The starting design is a 116-residue nanobody against a Cullin neddylation domain-containing protein from Peronosporaceae. The target sequence may cover just one domain of that protein.

Target: MLTNCSPKVVKVATREVEEDRKMALQASIVRVLKTRRDILEPQLMIEVAEMLVSQFVPTATAIKQNVEILIQKEYLRRHESDPTRFLYAA

Starting nanobody: EVQLVESGGGLVQAGGSLGLSCSASGLTFSLSIMGWYRQAPGKQREFVARILNPDYIFYADTVKGRFTISRDNAKNTVYLQMNSLKPEDTAVYYCSSVDRRSREYWGQGTLVTVSS

Computed backbone of the complex, before any changes:
């Protein structure tokens, strides 16, 4: 009698998978901003996660990192007095 | 019909404390992002605090450590506890709500005056 408890398989994302996820995150963030024009951070995180659920589950850290990249590229900006509010800039 | 009604404003001396509350109706409160803004005479409305849940609370730098936002979903009420008040905290304080469709709603405001 052998009960097989398979070890949890930890898949290490390859560099190509990580780049594809980064591109998908950035595209989703821009799409949400184009639609909403003005959005709060927690709502942005919800909408981005919902758009990507069939592909992967993004972490809050990954979304925040890609938001910063897109701010640097001038696709969006932070509200001048509320850092949790994003505005479409492009 | 969404309604947000602030209360608790008044006159308080510098260094004092004051608690604001905002009763909400006509919305799904537990799913709404609640917040406080303020507008001093001659100034633009500025962000004060925001809460979605206990794990997402954010404050403007000017009020961190002095103000505490909280909510009671059973009472459809959001609170702003203001401690160590300064004359520059004098403003009309507005409650805000953002629903799941990113629609933003505002209360009529409650005046807080901090005297030196």
């Amino acid at each position: 009698m052998l009960t097989n408890c398979s070890p949890k398989v930890v898949k290490v994302a390859t560099r190509e998978v990580e780049e594809d996820r980064k591109m998908a995150l950035q595209a989703s963030i821009v799409r949400v901003l184009k639609t909403r024009r003005d959005i709060l951070e927690p709502q942005l995180m919800i909408e981005v996660a919902e758009m990507l659920v069939s592909q992967f589950v993004p972490t809050a850290t990954a979304i925040k990192q890609n938001v910063e990249i897109l701010i640097q590229k001038e696709y969006l900006r932070r509200h001048e007095s509320d850092p949790t509010r994003f505005l479409y800039a492009a | 019909e969404v309604q947000l009604v602030e209360s608790g404003g008044g006159l308080v001396q510098a260094g004092g404390s004051l608690g604001l509350s905002c009763s909400a109706s006509g919305l799904t409160f537990s799913l709404s992002i609640m917040g406080w803004y303020r507008q001093a005479p001659g100034k633009q409305r500025e962000f004060v605090a925001r809460i979605l849940n206990p794990d997402y609370i954010f404050y403007a730098d000017t009020v961190k450590g002095r103000f505490t936002i909280s909510r009671d979903n059973a009472k459809n009420t959001v609170y702003l506890q203001m401690n160590s008040l300064k004359p520059e905290d004098t403003a009309v304080y507005y409650c805000s709500s953002v629903d799941r469709r990113s629609r933003e709603y505002w209360g009529q405001g409650t005046l807080v005056t901090v005297s030196s």

Residues are numbered sequentially along each chain, without an antibody numbering scheme. All structures and changes in binding described here are computational predictions, not experimental observations.

The nanobody sits against a helix and neighbouring strands and loop, using both its CDRs and its framework. Its I33 (CDR1), R50 (CDR2) and V98 (CDR3) gather around target L40, with I33 also touching target P42. Framework Y37 hydrogen-bonds to target D82 and R85, and framework F47 rests on that same D82. R50 forms a salt bridge with target D82 and a hydrogen bond with target T84, though it lies near the like charge of target R85. F58 in CDR2 leans on target T84. In CDR3, R100 makes a backbone hydrogen bond to target Q43 and a salt bridge with target E50, while E104 pairs with target R85.

Each mutant is compared with the parent, the best design up to that point. Substitutions always refer to the nanobody.

What does R101K/S102N do in CDR3? R101 only grazes target R36, and S102 lies loosely beside target R36, I39, Q43 and E47.

Prediction: Affinity rises in the model, and this mutant becomes the parent. K101 still only grazes target R36, but N102 packs against it and hydrogen-bonds to the backbone of target D38. The longer amide plausibly reaches a partner that serine cannot, although this pair alone cannot assign the credit.

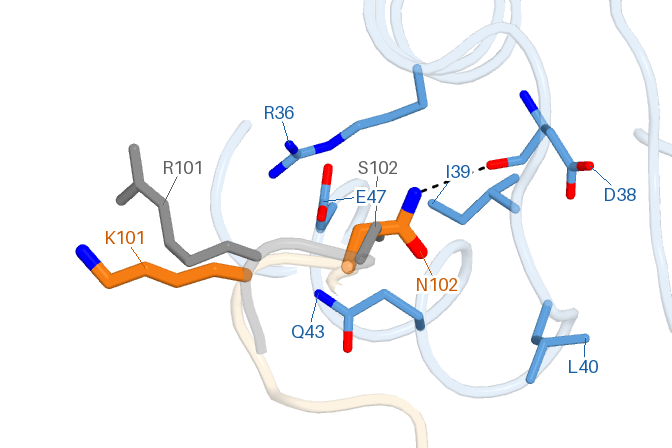
R101K/S102N near target R36, D38, I39, Q43 and E47, with old side chains gray, new ones orange and target residues blue, as in all the close-ups. Throughout, dashed lines are the polar contacts of just the one model drawn; the discussion ignores those that don't recur across predictions.

How does I33Q/E104V fare? I33 lies against target L40, P42 and Q43, and E104 holds the salt bridge to target R85.

Prediction: The pair is predicted to be very harmful, and the parent stays. The model cannot place the mutant with confidence, so there are no new contacts to read. A polar group on a hydrophobic patch and the loss of a charge pair could each be responsible.

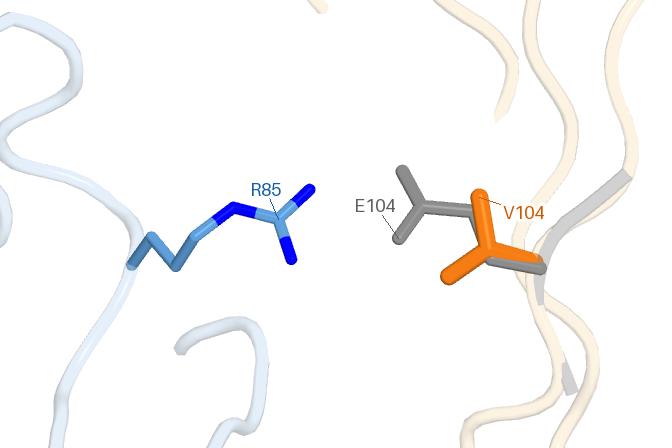
E104V beside target R85, with the mutant laid onto the parent's pose.

What happens with F58Y/K101A? F58 rests on target P83 and T84, while K101 has only slight contact with target R36.

Prediction: Predicted affinity is about unchanged, and neither substitution is kept. Y58 hydrogen-bonds to target E41 and packs against target E41, P42 and T84, but the nanobody's Y56 loses its own bond to that glutamate. One bond may simply replace the other. A101 remains at the fringe, suggesting that the lysine side chain contributes little here.

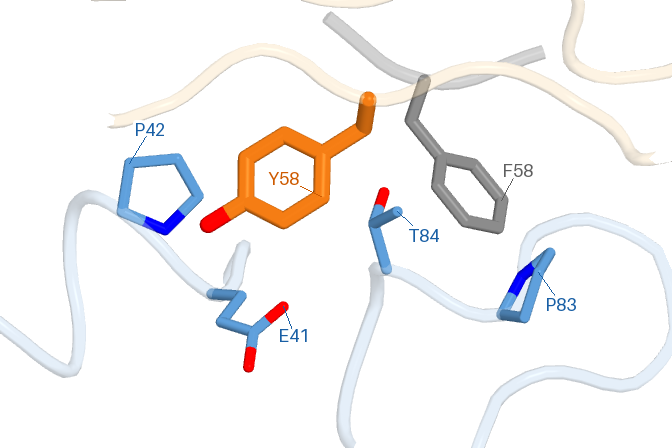
F58Y with target E41, P42, P83 and T84.

What about E104L, which puts a hydrophobic side chain in place of the glutamate paired with target R85?

Prediction: Predicted affinity falls sharply, and no reliable pose emerges. Leucine offers arginine neither a charge nor a side-chain hydrogen bond. Since this substitution is enough by itself, losing E104 could also explain the I33Q/E104V result.

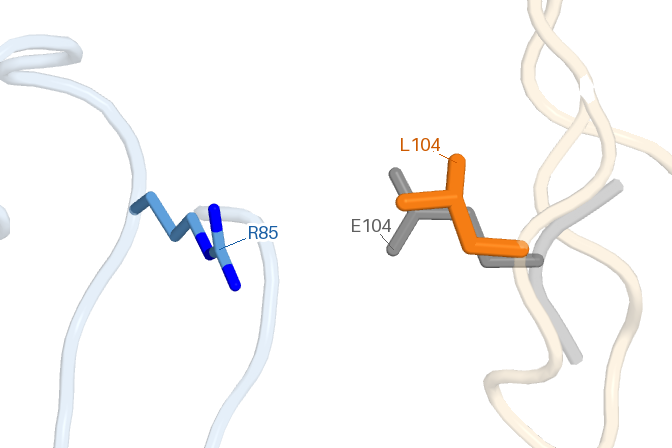
E104L beside target R85.

What is the effect of Y56F in CDR2? Y56 hydrogen-bonds to target E41 and packs against both that residue and target P42.

Prediction: Removing the hydroxyl is predicted to be harmful, so tyrosine stays. F56 touches target P42 and M45, and neighbouring nanobody residues pick up some packing, but the hydrogen bond is gone. The added packing apparently does not make up for a donor to the carboxylate.

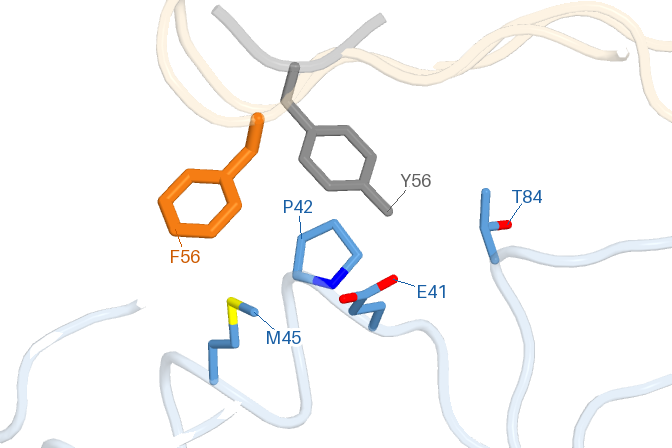
Y56F with target E41, P42, M45 and T84.

How does E104Q compare with the parent? It keeps the shape of the glutamate that pairs with target R85, but makes it a neutral amide.

Prediction: There is a steep fall in predicted affinity, again without a dependable pose. Glutamine is polar and can hydrogen-bond, so the negative charge itself appears to matter. It may also offset the repulsion between the nanobody's R50 and target R85.

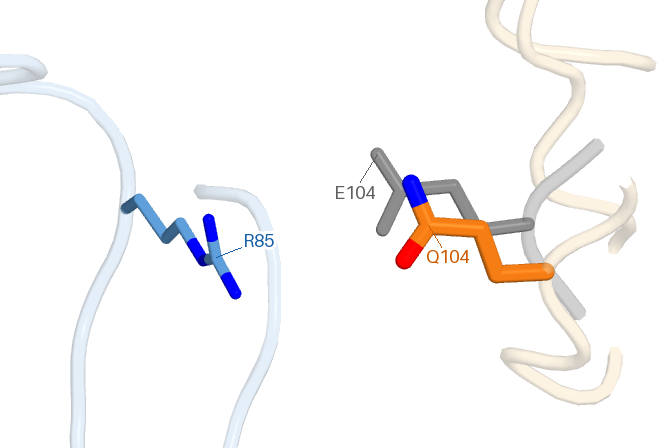
E104Q beside target R85.

What follows from D99E, which lengthens a CDR3 residue that scarcely reaches target Q43?

Prediction: Predicted affinity falls, and the substitution is dropped. E99 is no more engaged than aspartate, and the adjacent R100 loses its backbone hydrogen bond to target Q43. The longer side chain may disturb the loop, harming the interface indirectly.

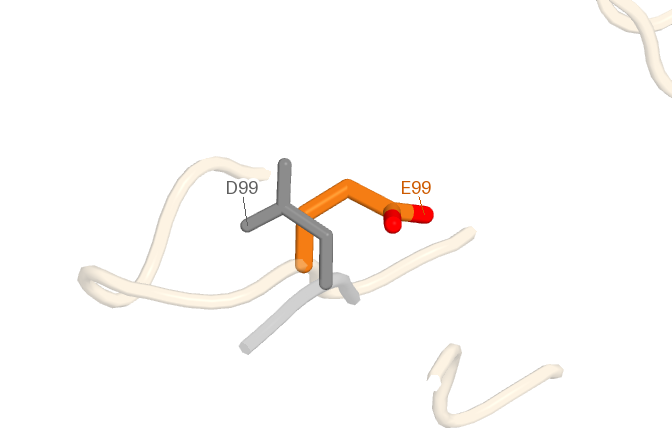
D99E, with no target residue close enough to be drawn.

And D99S, which puts a small, neutral residue at the same spot on the edge of target Q43?

Prediction: This one is predicted to be harmless, though it brings no gain and the parent keeps D99. S99 also barely reaches the target, and R100 retains its bond. Position 99 seems to be more sensitive to length than to charge.

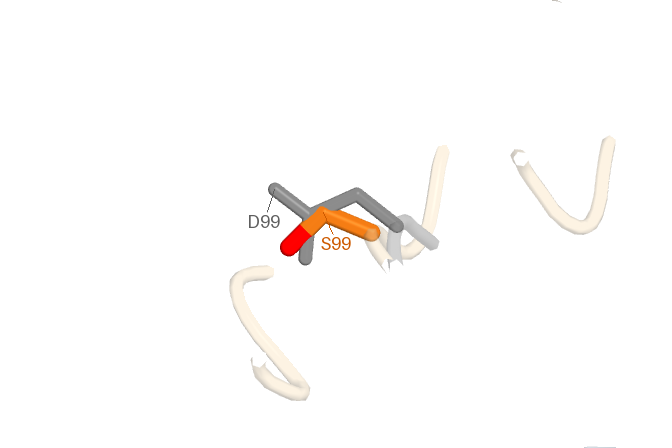
D99S, with no target residue near enough to show.

What does I33G do? It removes the CDR1 side chain that covers target L40, P42 and Q43.

Prediction: The model shows a large fall in affinity and settles on no trustworthy pose. Glycine probably leaves a gap over the hydrophobic leucine and proline, and it may loosen the nanobody's backbone too.

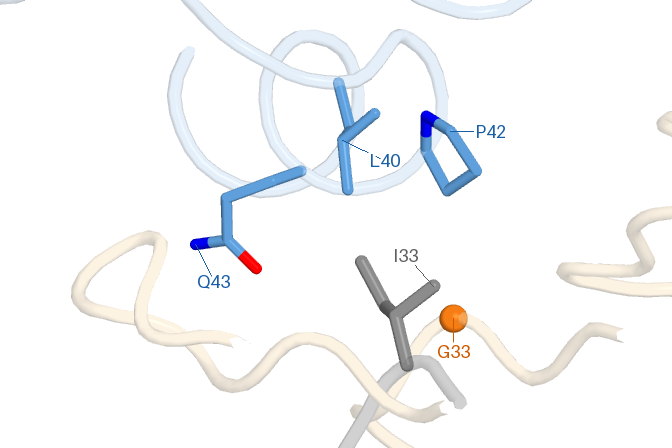
I33G with target L40, P42 and Q43.

What if I33F sets an aromatic ring against those same target residues, L40, P42 and Q43?

Prediction: The ring is predicted to be harmful, though less so than glycine, and I33 remains. F33 keeps these contacts and framework Y37 and F47 gain some packing, but Y56 loses its hydrogen bond to target E41. The extra bulk may shift the nanobody enough to break it.

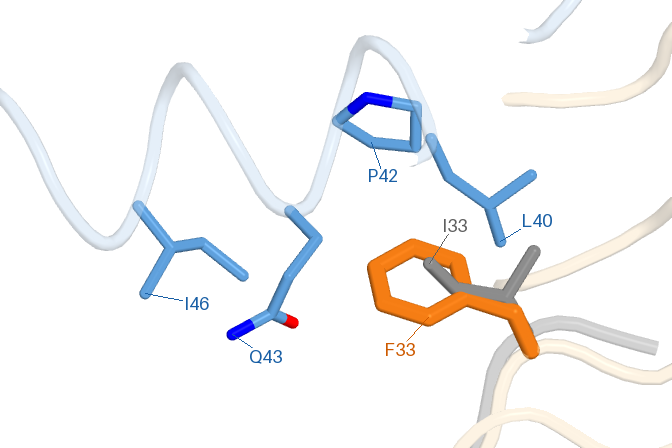
I33F with target L40, P42, Q43 and I46.

How does L52F turn out in CDR2, where leucine just brushes target P42?

Prediction: Predicted affinity rises, and F52 joins K101 and N102 in the new parent. The ring packs against target P42 and extends to target I46. It likely covers nonpolar helix surface that leucine was too short to bury.

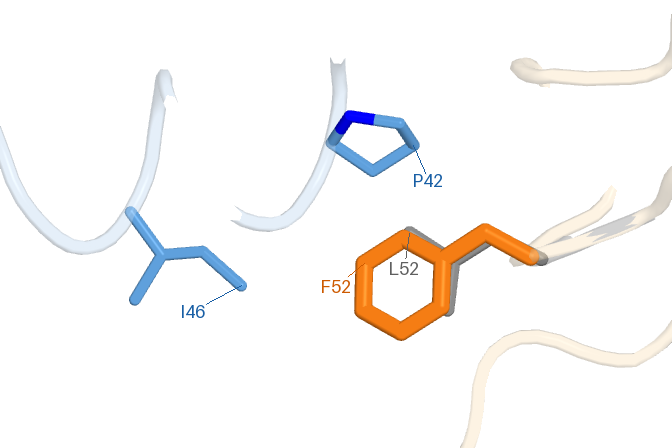
L52F with target P42 and I46.

What happens when N102S restores the starting serine? N102 packs against target R36 and hydrogen-bonds to the backbone of target D38.

Prediction: The reversion is predicted to be strongly harmful, and the pose becomes uncertain. This supports N102 as the useful half of R101K/S102N. The starting design docks with serine here, however, so the size of the loss may depend on the other substitutions now present.

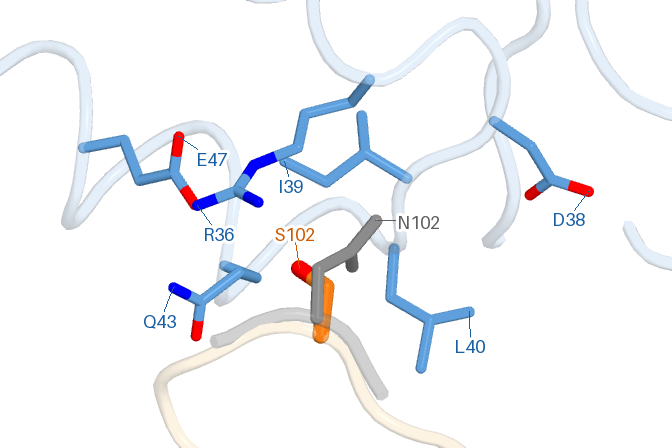
N102S with target R36, D38, I39, L40, Q43 and E47.

What comes of I33L/R100I? I33 contacts target L40, P42 and Q43. R100 makes its backbone bond to target Q43, lies along target I46 and pairs with target E50.

Prediction: Computed affinity falls steeply, with no credible pose to inspect. Isoleucine cannot form the salt bridge, and leucine's different branching may fit position 33 less well, but the two effects cannot be separated.

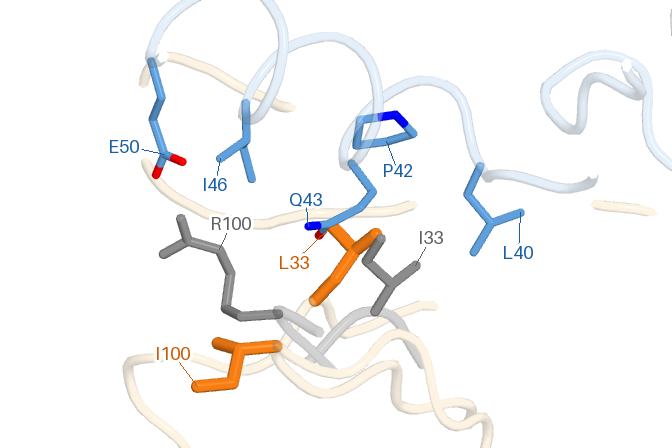
I33L/R100I with target L40, P42, Q43, I46 and E50.

What does F58V do, replacing the ring that rests on target P83 and T84 with a small, branched side chain?

Prediction: The substitution is predicted to be helpful and is carried forward. V58 touches only target T84, and the nanobody's R50 now packs against that threonine as well. Removing bulk may let the surrounding residues settle closer to the target loop.

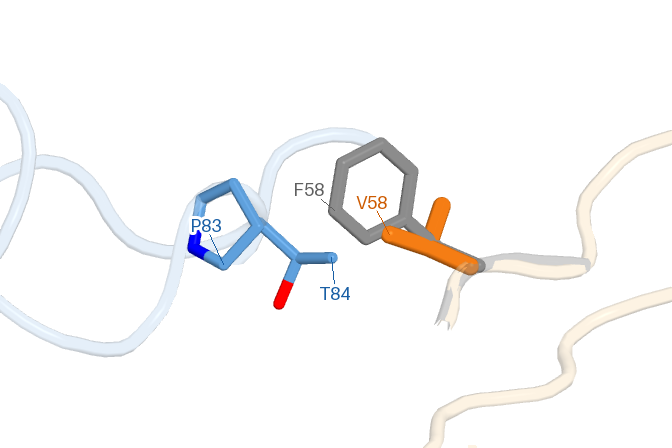
F58V with target P83 and T84.

How does V58I/K101R fare? V58 sits on target T84, and in this parent K101 makes a backbone hydrogen bond to target R36.

Prediction: Predicted affinity falls, so V58 and K101 stay. I58 and R101 preserve those contacts, but F47 loses its packing on target P83, and R50 and Y56 lose theirs on target T84. The losses cluster near position 58, hinting that isoleucine crowds the site, though arginine may share the blame.

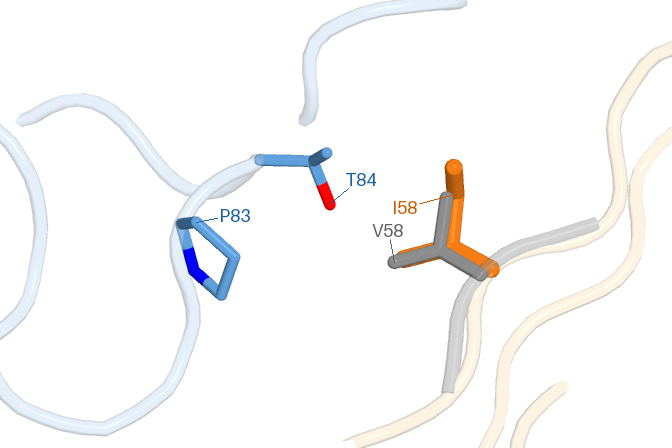
V58I with target P83 and T84.

What is the effect of R100N? Arginine here packs on target I46, pairs with target E50 and makes a backbone hydrogen bond to target Q43.

Prediction: A large fall in affinity is predicted, and R100 is retained. N100 keeps the backbone bond but loses both the packing and the salt bridge, while R50 loses its packing on target T84. Arginine's reach and charge both appear useful, which also fits the I33L/R100I result.

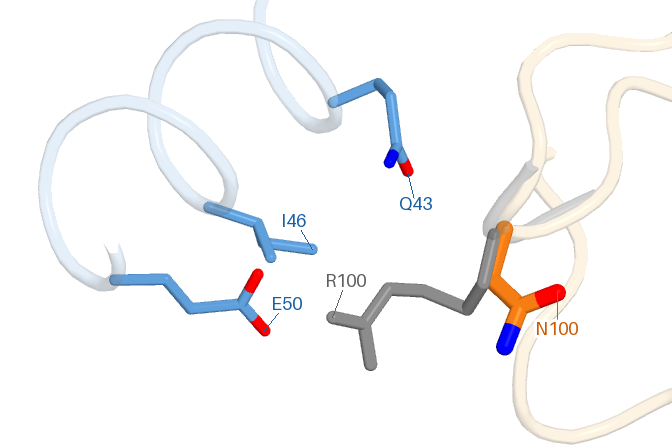
R100N with target Q43, I46 and E50.

The best design overall carries L52F/F58V/R101K/S102N. Its predicted affinity is far above that of the starting design, and its interface is modelled with confidence.

Final nanobody: EVQLVESGGGLVQAGGSLGLSCSASGLTFSLSIMGWYRQAPGKQREFVARIFNPDYIVYADTVKGRFTISRDNAKNTVYLQMNSLKPEDTAVYYCSSVDRKNREYWGQGTLVTVSS

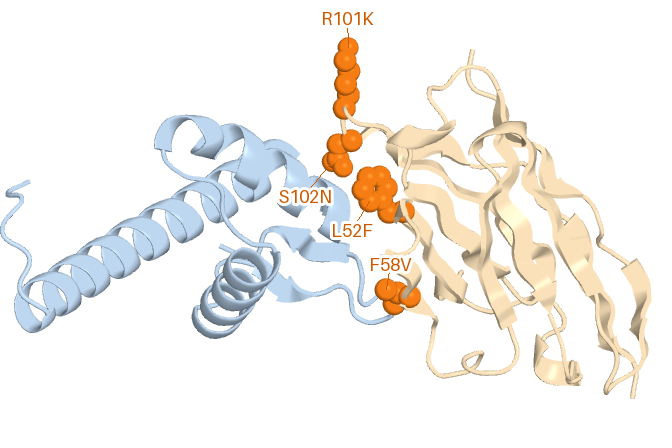
The whole final complex, with the target pale blue, the nanobody pale orange and the side chains that differ from the start as orange spheres.

What does this target want from a binder? The predictions favor a hydrophobic centre held between charge pairs. Target L40, P42 and I46 suit fitted nonpolar side chains, with isoleucine at nanobody position 33 and phenylalanine at 52. Target R85 calls for a negative charge at 104, and target E50 for the long, positive arginine at 100. Tyrosine at 56 supplies a hydrogen bond to target E41, asparagine at 102 reaches the backbone of target D38, and a compact valine at 58 suits target T84. Y37, F47, R50 and V98 also sit in the interface, but are never varied.

The predictions argue against neutralizing 104, shortening 100 or 102, removing the hydroxyl at 56, and either emptying or overfilling 33. Position 101 appears more tolerant, and 99 accepts serine, but lengthening it to glutamate is disfavored even though it hardly touches the target.